Researcher: The target is a bacterial acyl carrier protein, and the binder is a nanobody.

Target sequence: MQKDEILKRMQEMMEELFDIEKEKVTLDAKLYEDLDLDSIDAIDLVVQIQKETKIKVQPEDFKNVRTVADVVDAVYKLTSNESK

Starting nanobody: QGQLVESGGGLVQPGGSLRLSCADAGDFSSAYYVAWYRQAPGKERELVARIRIDGRTIYADFVKGRFTISRDNAKSTLYLQMNSLKPEDTAMYYCARLDLYDELDYEDYWGQGTRVTVSA

Predicted starting complex, target first:
């Protein structure tokens, strides 16, 4: 899955799960500071990623994720590798 | 284990109201989220409303202002109050829960559904 496709799907998820305008979901947006997510929102997002990709996500895969770009890069890595 | 049983569906005229219930033999208070979905013939299943473990509620755009999701943890029951019903609300309505475990493992549970028909 290409990174621009991942970003588009992230914008849809943020709107669906958190009622966040797609225009605010830019690559440089900080999840907690700019998008006002809390830790439960972050878990909700990861659970949705697991459901849509059908790839098991380990906590370490998202440990240092802080921006939308970090999420896109993490998903790109997961979907480009063999499933774990 | 959680078994989900929906009730309260039926035939109603446009503008009418229904209250859907979903009973769970397990413990709703531990679910990561509980939700109502619906599926009309020939369409994909779609989210109607959900309550997350922290209490946050989300409604689909098509139902905002007409439906209210709520839960009673003491009774392990999820509700959907449906007001101002329209023919396009005709669908099977499903109760769902997601349990979250260690290391982000999860389990989905779904009921068999209850039919809602809105017609003159």
């Amino acid at each position: 899955m290409q990174k621009d496709e991942i970003l588009k799907r992230m914008q849809e998820m943020m709107e669906e799960l958190f009622d966040i305008e797609k225009e605010k979901v830019t690559l440089d947006a900080k999840l907690y500071e700019d998008l006002d997510l809390d830790s439960i929102d972050a878990i909700d997002l990861v659970v949705q990623i697991q459901k849509e990709t059908k790839i098991k996500v380990q906590p370490e895969d998202f440990k240092n994720v802080r921006t939308v770009a970090d999420v896109v890069d993490a998903v790109y890595k997961l979907t480009s590798n063999e499933s774990k | 284990q959680g078994q989900l049983v929906e009730s309260g569906g039926g035939l109603v005229q446009p503008g009418g109201s229904l209250r859907l219930s979903c009973a769970d033999a397990g413990d709703f208070s531990s679910a990561y989220y509980v939700a109502w979905y619906r599926q009309a013939p020939g369409k994909e299943r779609e989210l109607v409303a959900r309550i997350r473990i922290d209490g946050r509620t989300i409604y689909a755009d098509f139902v905002k202002g007409r439906f209210t999701i709520s839960r009673d943890n003491a009774k392990s029951t999820l509700y959907l109050q449906m007001n101002s019903l329209k023919p396009e609300d005709t669908a099977m309505y499903y109760c769902a829960r997601l349990d979250l475990y260690d290391e982000l493992d999860y389990e989905d549970y779904w009921g068999q559904g209850t039919r809602v028909t809105v017609s003159a």

Where do they meet?

Modeller: On a largely helical site. With both chains numbered sequentially, not by an antibody scheme, the target offers acidic residues including Asp19, Asp41 and Asp44, hydrophobic ones including Ile40, Ile43, Val46 and Val47, and the basic Lys51 and Lys56. The structures and binding effects, however plausible, are predictions rather than measurements.

Researcher: How do p.Tyr32Leu, p.Val34Leu, p.Glu103Trp and p.Glu107Val, made together in the nanobody, change binding?

Modeller: They sharply erode predicted binding. Originally, binder Tyr32 lies against target Ile40, Ile43 and Asp44, binder Glu103 makes a backbone hydrogen bond to target Lys56, and the other two positions have no stable contact. The variant cannot be placed reliably, and no single change can be blamed. The start remains the working design.

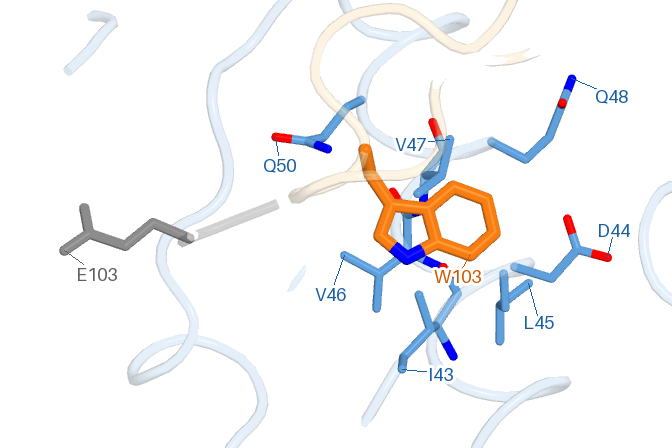
The p.Glu103Trp change is overlaid on the earlier pose near target Ile43, Val46 and Val47, with the old side chain gray, the new one orange and target residues blue. These views use one predicted model apiece and draw its polar contacts as dashes; some don't hold up in repeat predictions, and the text doesn't count them.

Researcher: Rate p.Asp108Glu: helps, hurts, or neutral?

Modeller: It helps in the prediction and is carried forward. Binder Glu108 keeps the salt bridge to target Lys51, although binder Leu98 stops touching that lysine. The extra methylene may let the acid reach its partner more comfortably.

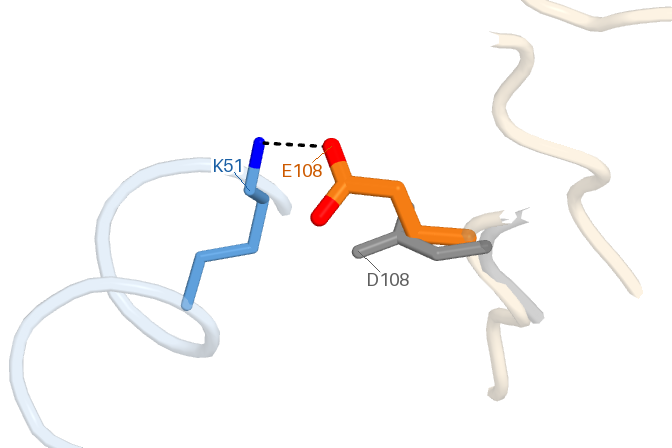
The p.Asp108Glu change is shown with target Lys51.

Researcher: What is the expected binding outcome of p.Arg52Tyr?

Modeller: Probably greatly diminished binding. Binder Arg52 rests on target Ile40 and forms salt bridges with target Asp41 and Asp44. With tyrosine, no dependable arrangement emerges, plausibly because a neutral ring cannot balance those acids.

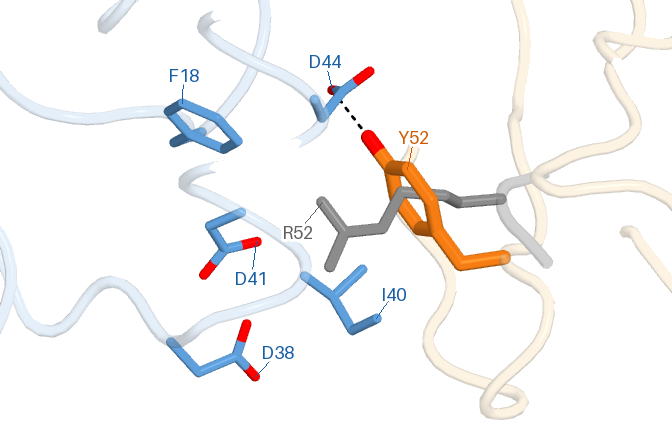
The p.Arg52Tyr change is shown with target Ile40, Asp41 and Asp44.

Researcher: Does p.Glu103Ala make the association less stable?

Modeller: Yes, the modelled association becomes far less stable. Binder Glu103 hydrogen-bonds to target Lys56 through its backbone, which alanine could also do, yet the variant's placement is uncertain. That contact doesn't explain the loss.

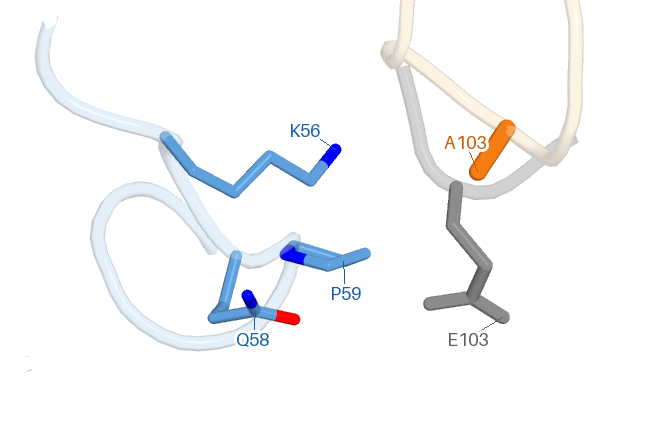
The p.Glu103Ala change is overlaid on the earlier pose near target Lys56, Gln58 and Pro59.

Researcher: How does p.Tyr33Ile change affinity?

Modeller: It probably lowers it greatly, by the prediction. Binder Tyr33 hydrogen-bonds to target Lys51, whereas isoleucine only grazes target Asp44. Binder Tyr32 and Leu98 also lose their packing against target Asp44 and Val47 respectively, suggesting a disturbance beyond one side chain.

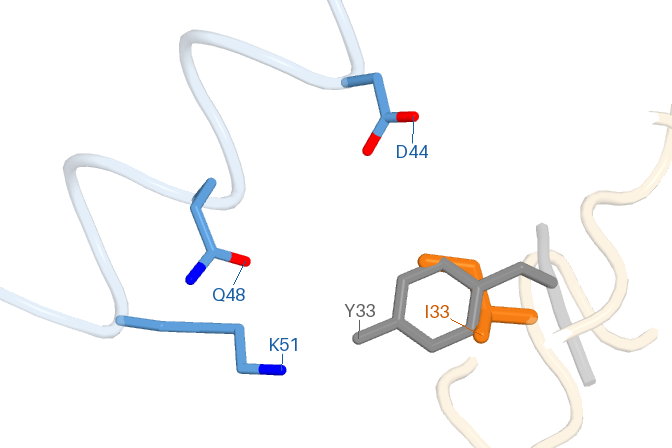
The p.Tyr33Ile change is shown with target Asp44, Gln48 and Lys51.

Researcher: How should a variant with p.Tyr33Ser, p.Arg52Gln, p.Asp54Gly and p.Asp105Ile rank against the working design?

Modeller: Far below it in predicted binding, with no trustworthy pose. The binder gives up the groups linking Tyr33 to target Lys51, Arg52 to target Asp41 and Asp44, and Asp105 to target Lys56. Removing binder Asp54 might ease repulsion from target Asp38, but this round cannot separate the effects.

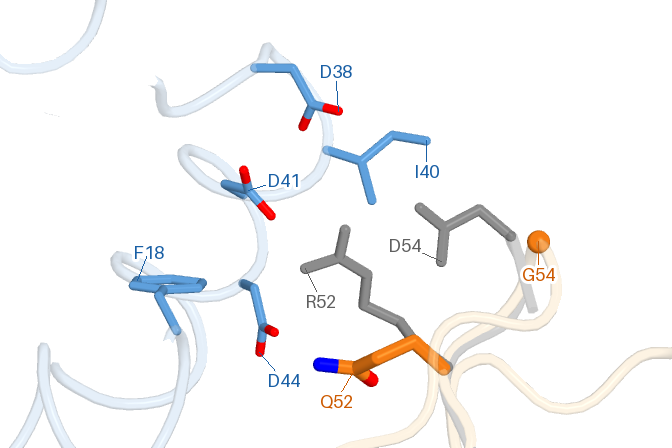
The p.Arg52Gln and p.Asp54Gly changes are overlaid on the earlier pose near target Asp38, Asp41 and Asp44.

Researcher: Briefly, what does p.Leu98Asn do to binding?

Modeller: It severely erodes modelled binding. Binder Leu98, in CDR3, sits against target Val47, and the asparagine variant finds no clear placement. A polar amide is probably a poor partner for that hydrocarbon surface.

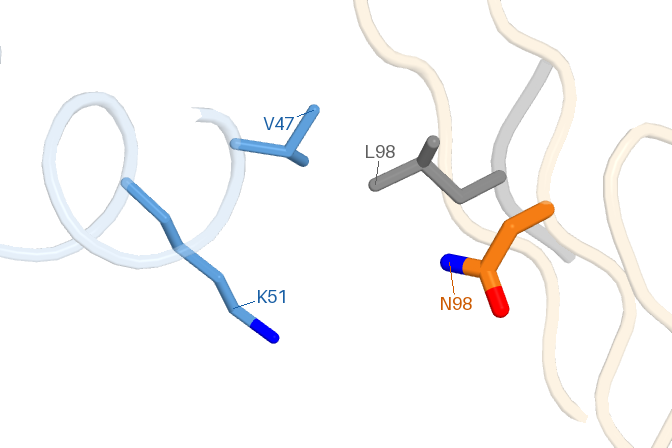
The p.Leu98Asn change is shown with target Val47 and Lys51.

Researcher: Does p.Leu98Phe help, hurt, or make no difference?

Modeller: It is predicted to hurt badly. Phenylalanine gives up leucine's packing against target Val47 and only brushes target Lys51, while binder Ile58 loses contact with target Leu17. Shape seems to matter here as well as hydrophobicity.

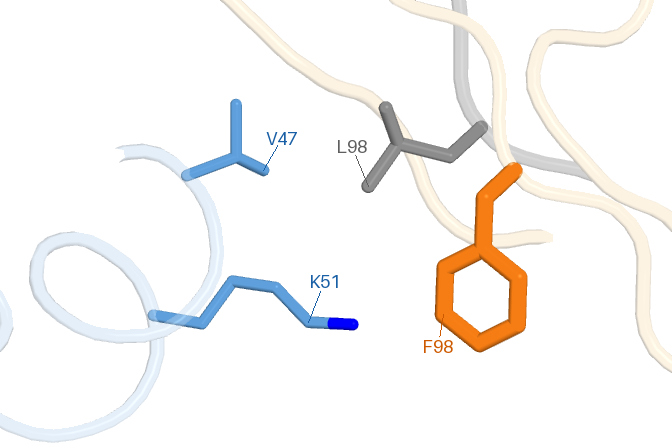
The p.Leu98Phe change is shown with target Val47 and Lys51.

Researcher: What outcome is expected from p.Tyr32Ser, p.Ile53Asp, p.Leu98Val and p.Glu107Tyr together?

Modeller: Much diminished binding is expected, and the pose is unresolved. Smaller side chains at binder positions 32 and 98 may leave target Ile40, Ile43 and Val47 poorly covered. Binder Ile53 and Glu107 have no consistent target contact beforehand, but their replacements could also contribute.

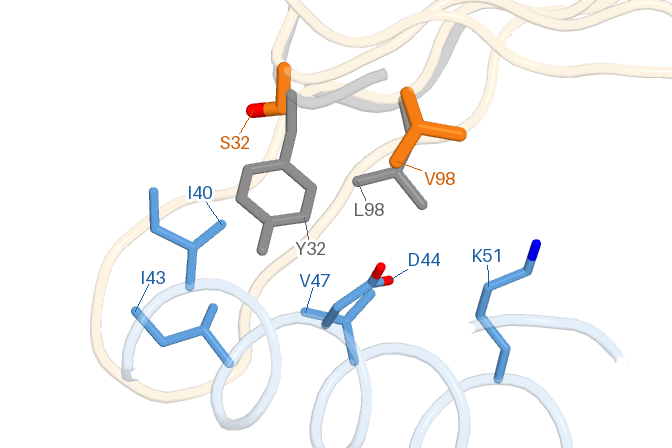
The p.Tyr32Ser and p.Leu98Val changes are overlaid on the earlier pose near target Ile40, Ile43 and Val47.

Researcher: Is the association less stable with p.Tyr33Gln?

Modeller: Yes, it is computed to be less stable. Glutamine loses tyrosine's hydrogen bond to target Lys51 and finds no lasting partner. Binder Arg56 lets go of target Phe18, and binder Leu98 of target Val47. A new salt bridge from binder Arg52 to target Asp38 and packing of binder Tyr106 against Val47 apparently don't compensate.

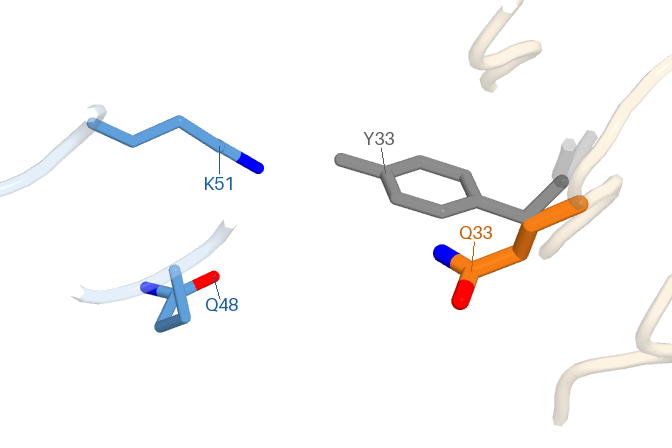
The p.Tyr33Gln change is shown with target Gln48 and Lys51.

Researcher: How do p.Tyr33Gln, p.Arg52Asp, p.Arg56Leu and p.Leu100Val together change affinity?

Modeller: They lower predicted affinity steeply, leaving no reliable pose. Both binder arginines pair with target Asp41 in the working design, so removing them and adding an acid probably turns attraction into repulsion. However, p.Tyr33Gln is unfavorable alone, and shortening binder Leu100, which skims target Ile43 and Val47, may also matter.

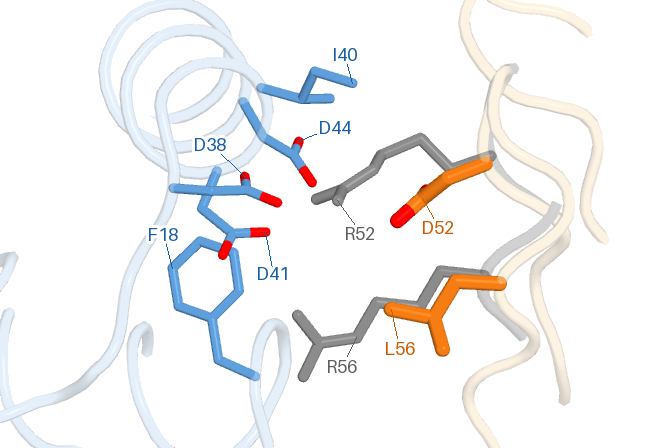
The p.Arg52Asp and p.Arg56Leu changes are overlaid on the earlier pose near target Phe18, Asp41 and Asp44.

Researcher: Where does p.Tyr32Leu alone rank against the working design?

Modeller: Above it in predicted binding, so it joins p.Asp108Glu in the working design. Tyrosine's close packing and hydrogen bonds to the backbone of target Ile40 and Asp44 give way to light contact with those residues and target Val47. Binder Glu103 also loses its backbone bond to target Lys56. Meanwhile, binder Tyr33 gains a hydrogen bond to target Gln48, and binder Leu104 settles against target Val57 and Pro59. The benefit may come from this wider adjustment.

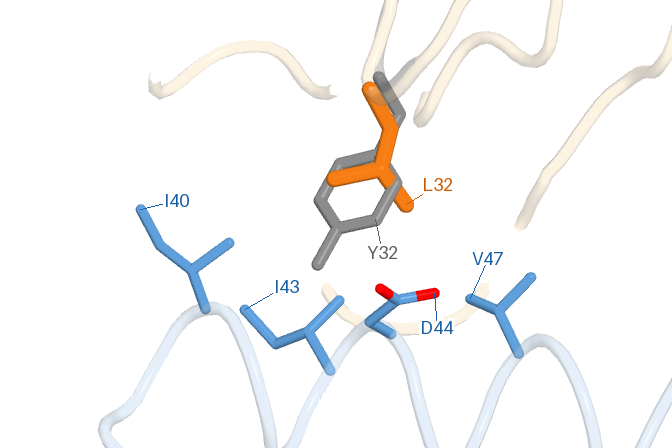
The p.Tyr32Leu change is shown with target Ile40, Ile43, Asp44 and Val47.

Researcher: In brief, how do p.Leu32Phe, p.Ile58Arg, p.Glu103Ala and p.Leu104Tyr change binding?

Modeller: They boost predicted binding, and all four are carried forward. Binder Phe32 lies against target Ile40, Ile43 and Asp44, making fuller contact than leucine. Binder Arg58 keeps isoleucine's contact with target Leu17, adding a salt bridge to target Asp19 and hydrogen bonds to the backbone of target Glu15 and Glu16, as suits a long, positive side chain.

Binder Tyr104 retains packing against target Val46 and Val57 and the backbone bond to target Gln50, while trading target Pro59 for Gln58. Binder Ala103 grazes target Ile43, like the glutamate, and also Pro59. Binder Arg56 loses its packing against target Phe18. No change earns the credit alone, and p.Glu103Ala, damaging earlier, may be either tolerated here or outweighed.

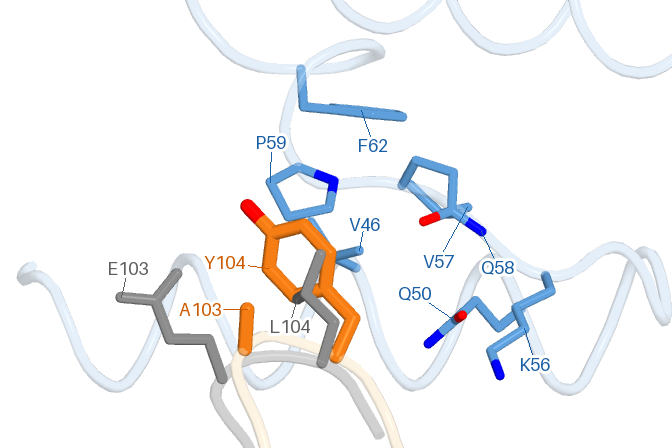
The p.Leu104Tyr and p.Glu103Ala changes are shown with target Val46, Gln50, Val57, Gln58 and Pro59.

Researcher: Rate p.Phe32Asn, p.Arg58Ile, p.Leu98Val and p.Tyr104Gly together: helpful, harmful, or neutral?

Modeller: Very harmful to predicted binding, with no settled pose. The binder loses the rings lying against target Ile40, Ile43, Val46 and Val57 and the charge facing target Asp19, and its partner for target Val47 shrinks. Any of these could contribute.

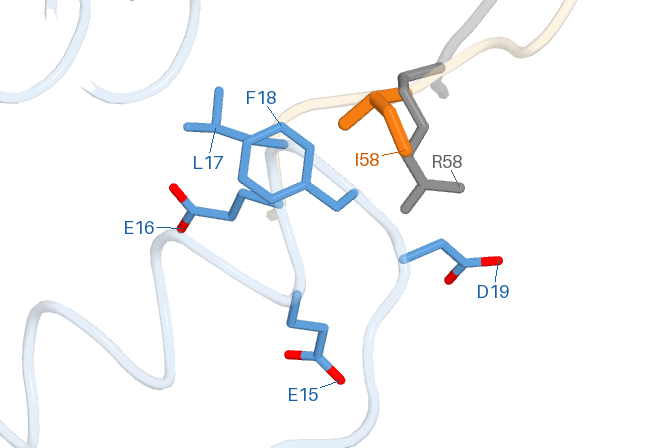
The p.Arg58Ile change is shown with target Glu15, Glu16, Leu17 and Asp19.

Researcher: What is expected of p.Phe32Ser, p.Arg58Ile, p.Ala103Phe and p.Tyr104Ala?

Modeller: Binding is expected to be far weaker. The same rings and charge disappear, while a bulky ring replaces binder Ala103 near target Ile43 and Pro59. Lost packing, lost attraction and crowding are all plausible, but the placement is too uncertain to tell.

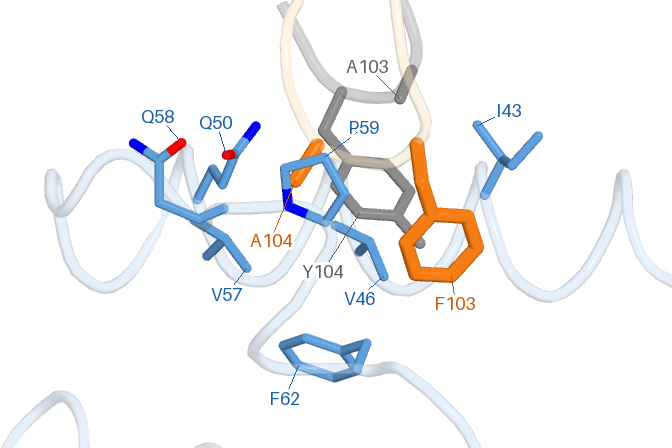
The p.Tyr104Ala and p.Ala103Phe changes are shown with target Ile43, Val46, Val57 and Pro59.

Researcher: Does p.Phe28Ile make the association less stable?

Modeller: No, computed stability is about the same. Neither side chain at this CDR1 position consistently touches the target, which probably explains the indifference. The working design keeps Phe28.

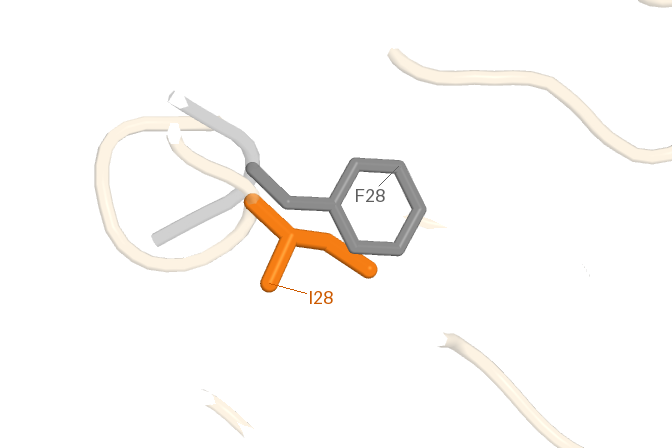
The p.Phe28Ile change is shown with no target residue close enough to draw.

Researcher: How does p.Glu108Arg change affinity?

Modeller: It is predicted to lower it greatly. Binder Glu108 pairs with target Lys51, whereas the arginine variant has no convincing pose. Both acids tried here form that salt bridge, and a positive side chain would probably repel the lysine.

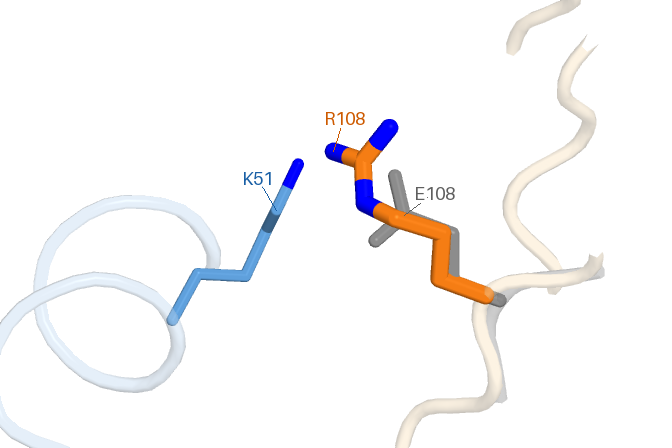
The p.Glu108Arg change is overlaid on the earlier pose near target Lys51.

Researcher: How should p.Tyr33Leu rank against the working design?

Modeller: About level in predicted binding, so Tyr33 stays. Leucine loses the hydrogen bond to target Lys51 and makes no persistent contact, while binder Arg52 gains packing against target Asp44. That bond therefore seems dispensable here. The earlier losses with isoleucine and glutamine may reflect their shape or polarity, or the different surrounding sequence.

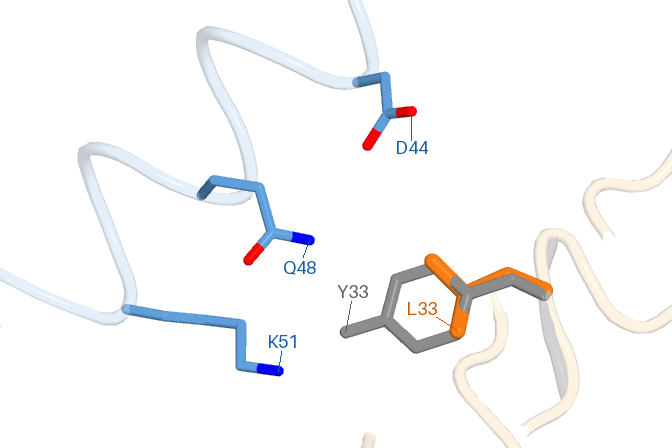
The p.Tyr33Leu change is shown with target Asp44, Gln48 and Lys51.

Researcher: Which design is best overall?

Modeller: The one carrying p.Tyr32Phe, p.Ile58Arg, p.Glu103Ala, p.Leu104Tyr and p.Asp108Glu relative to the start. Its predicted binding is far better than the starting design's, with moderate confidence in the interface.

Final sequence: QGQLVESGGGLVQPGGSLRLSCADAGDFSSAFYVAWYRQAPGKERELVARIRIDGRTRYADFVKGRFTISRDNAKSTLYLQMNSLKPEDTAMYYCARLDLYDAYDYEEYWGQGTRVTVSA

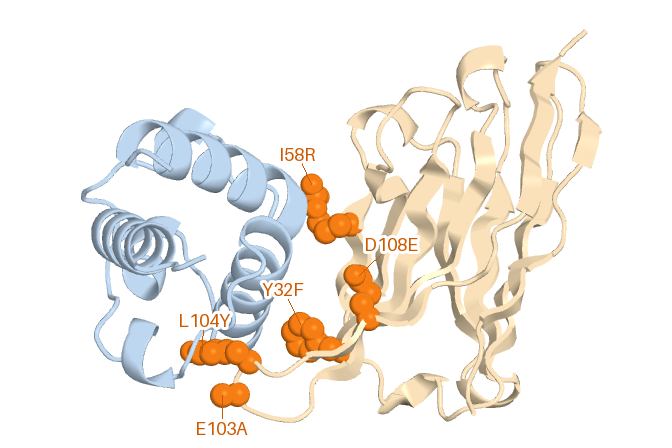
The whole final complex shows the target in pale blue and the binder in pale orange, with side chains that differ from the start as orange spheres.

Researcher: What does this target want from a binder?

Modeller: The predictions favor complementary charges around a hydrophobic center. In CDR2, binder Arg50, Arg52 and Arg56 meet the target's Asp41 and Asp44 patch, and binder Arg58 reaches target Asp19. In CDR3, binder Asp105 pairs with target Lys56, and binder position 108 with target Lys51, where glutamate is preferred to aspartate.

Between them, the predictions favor phenylalanine or leucine at binder position 32, near target Ile40, and leucine at binder position 98, against target Val47. Binder Tyr104 and Tyr106 extend the packing over target Val46, Val47 and Val57. The support for binder Phe32, Arg58, Ala103 and Tyr104 comes only as a group.

The predictions argue against removing the binder's positive charge at 52, putting one at 108, using asparagine or phenylalanine at 98, or shrinking 32 and 104 together, though that was tried only alongside other changes. Binder position 33 accepts tyrosine or leucine in the final setting but fares poorly with isoleucine or glutamine in an earlier one, so changes there, as at 103, need judging in the design that will carry them.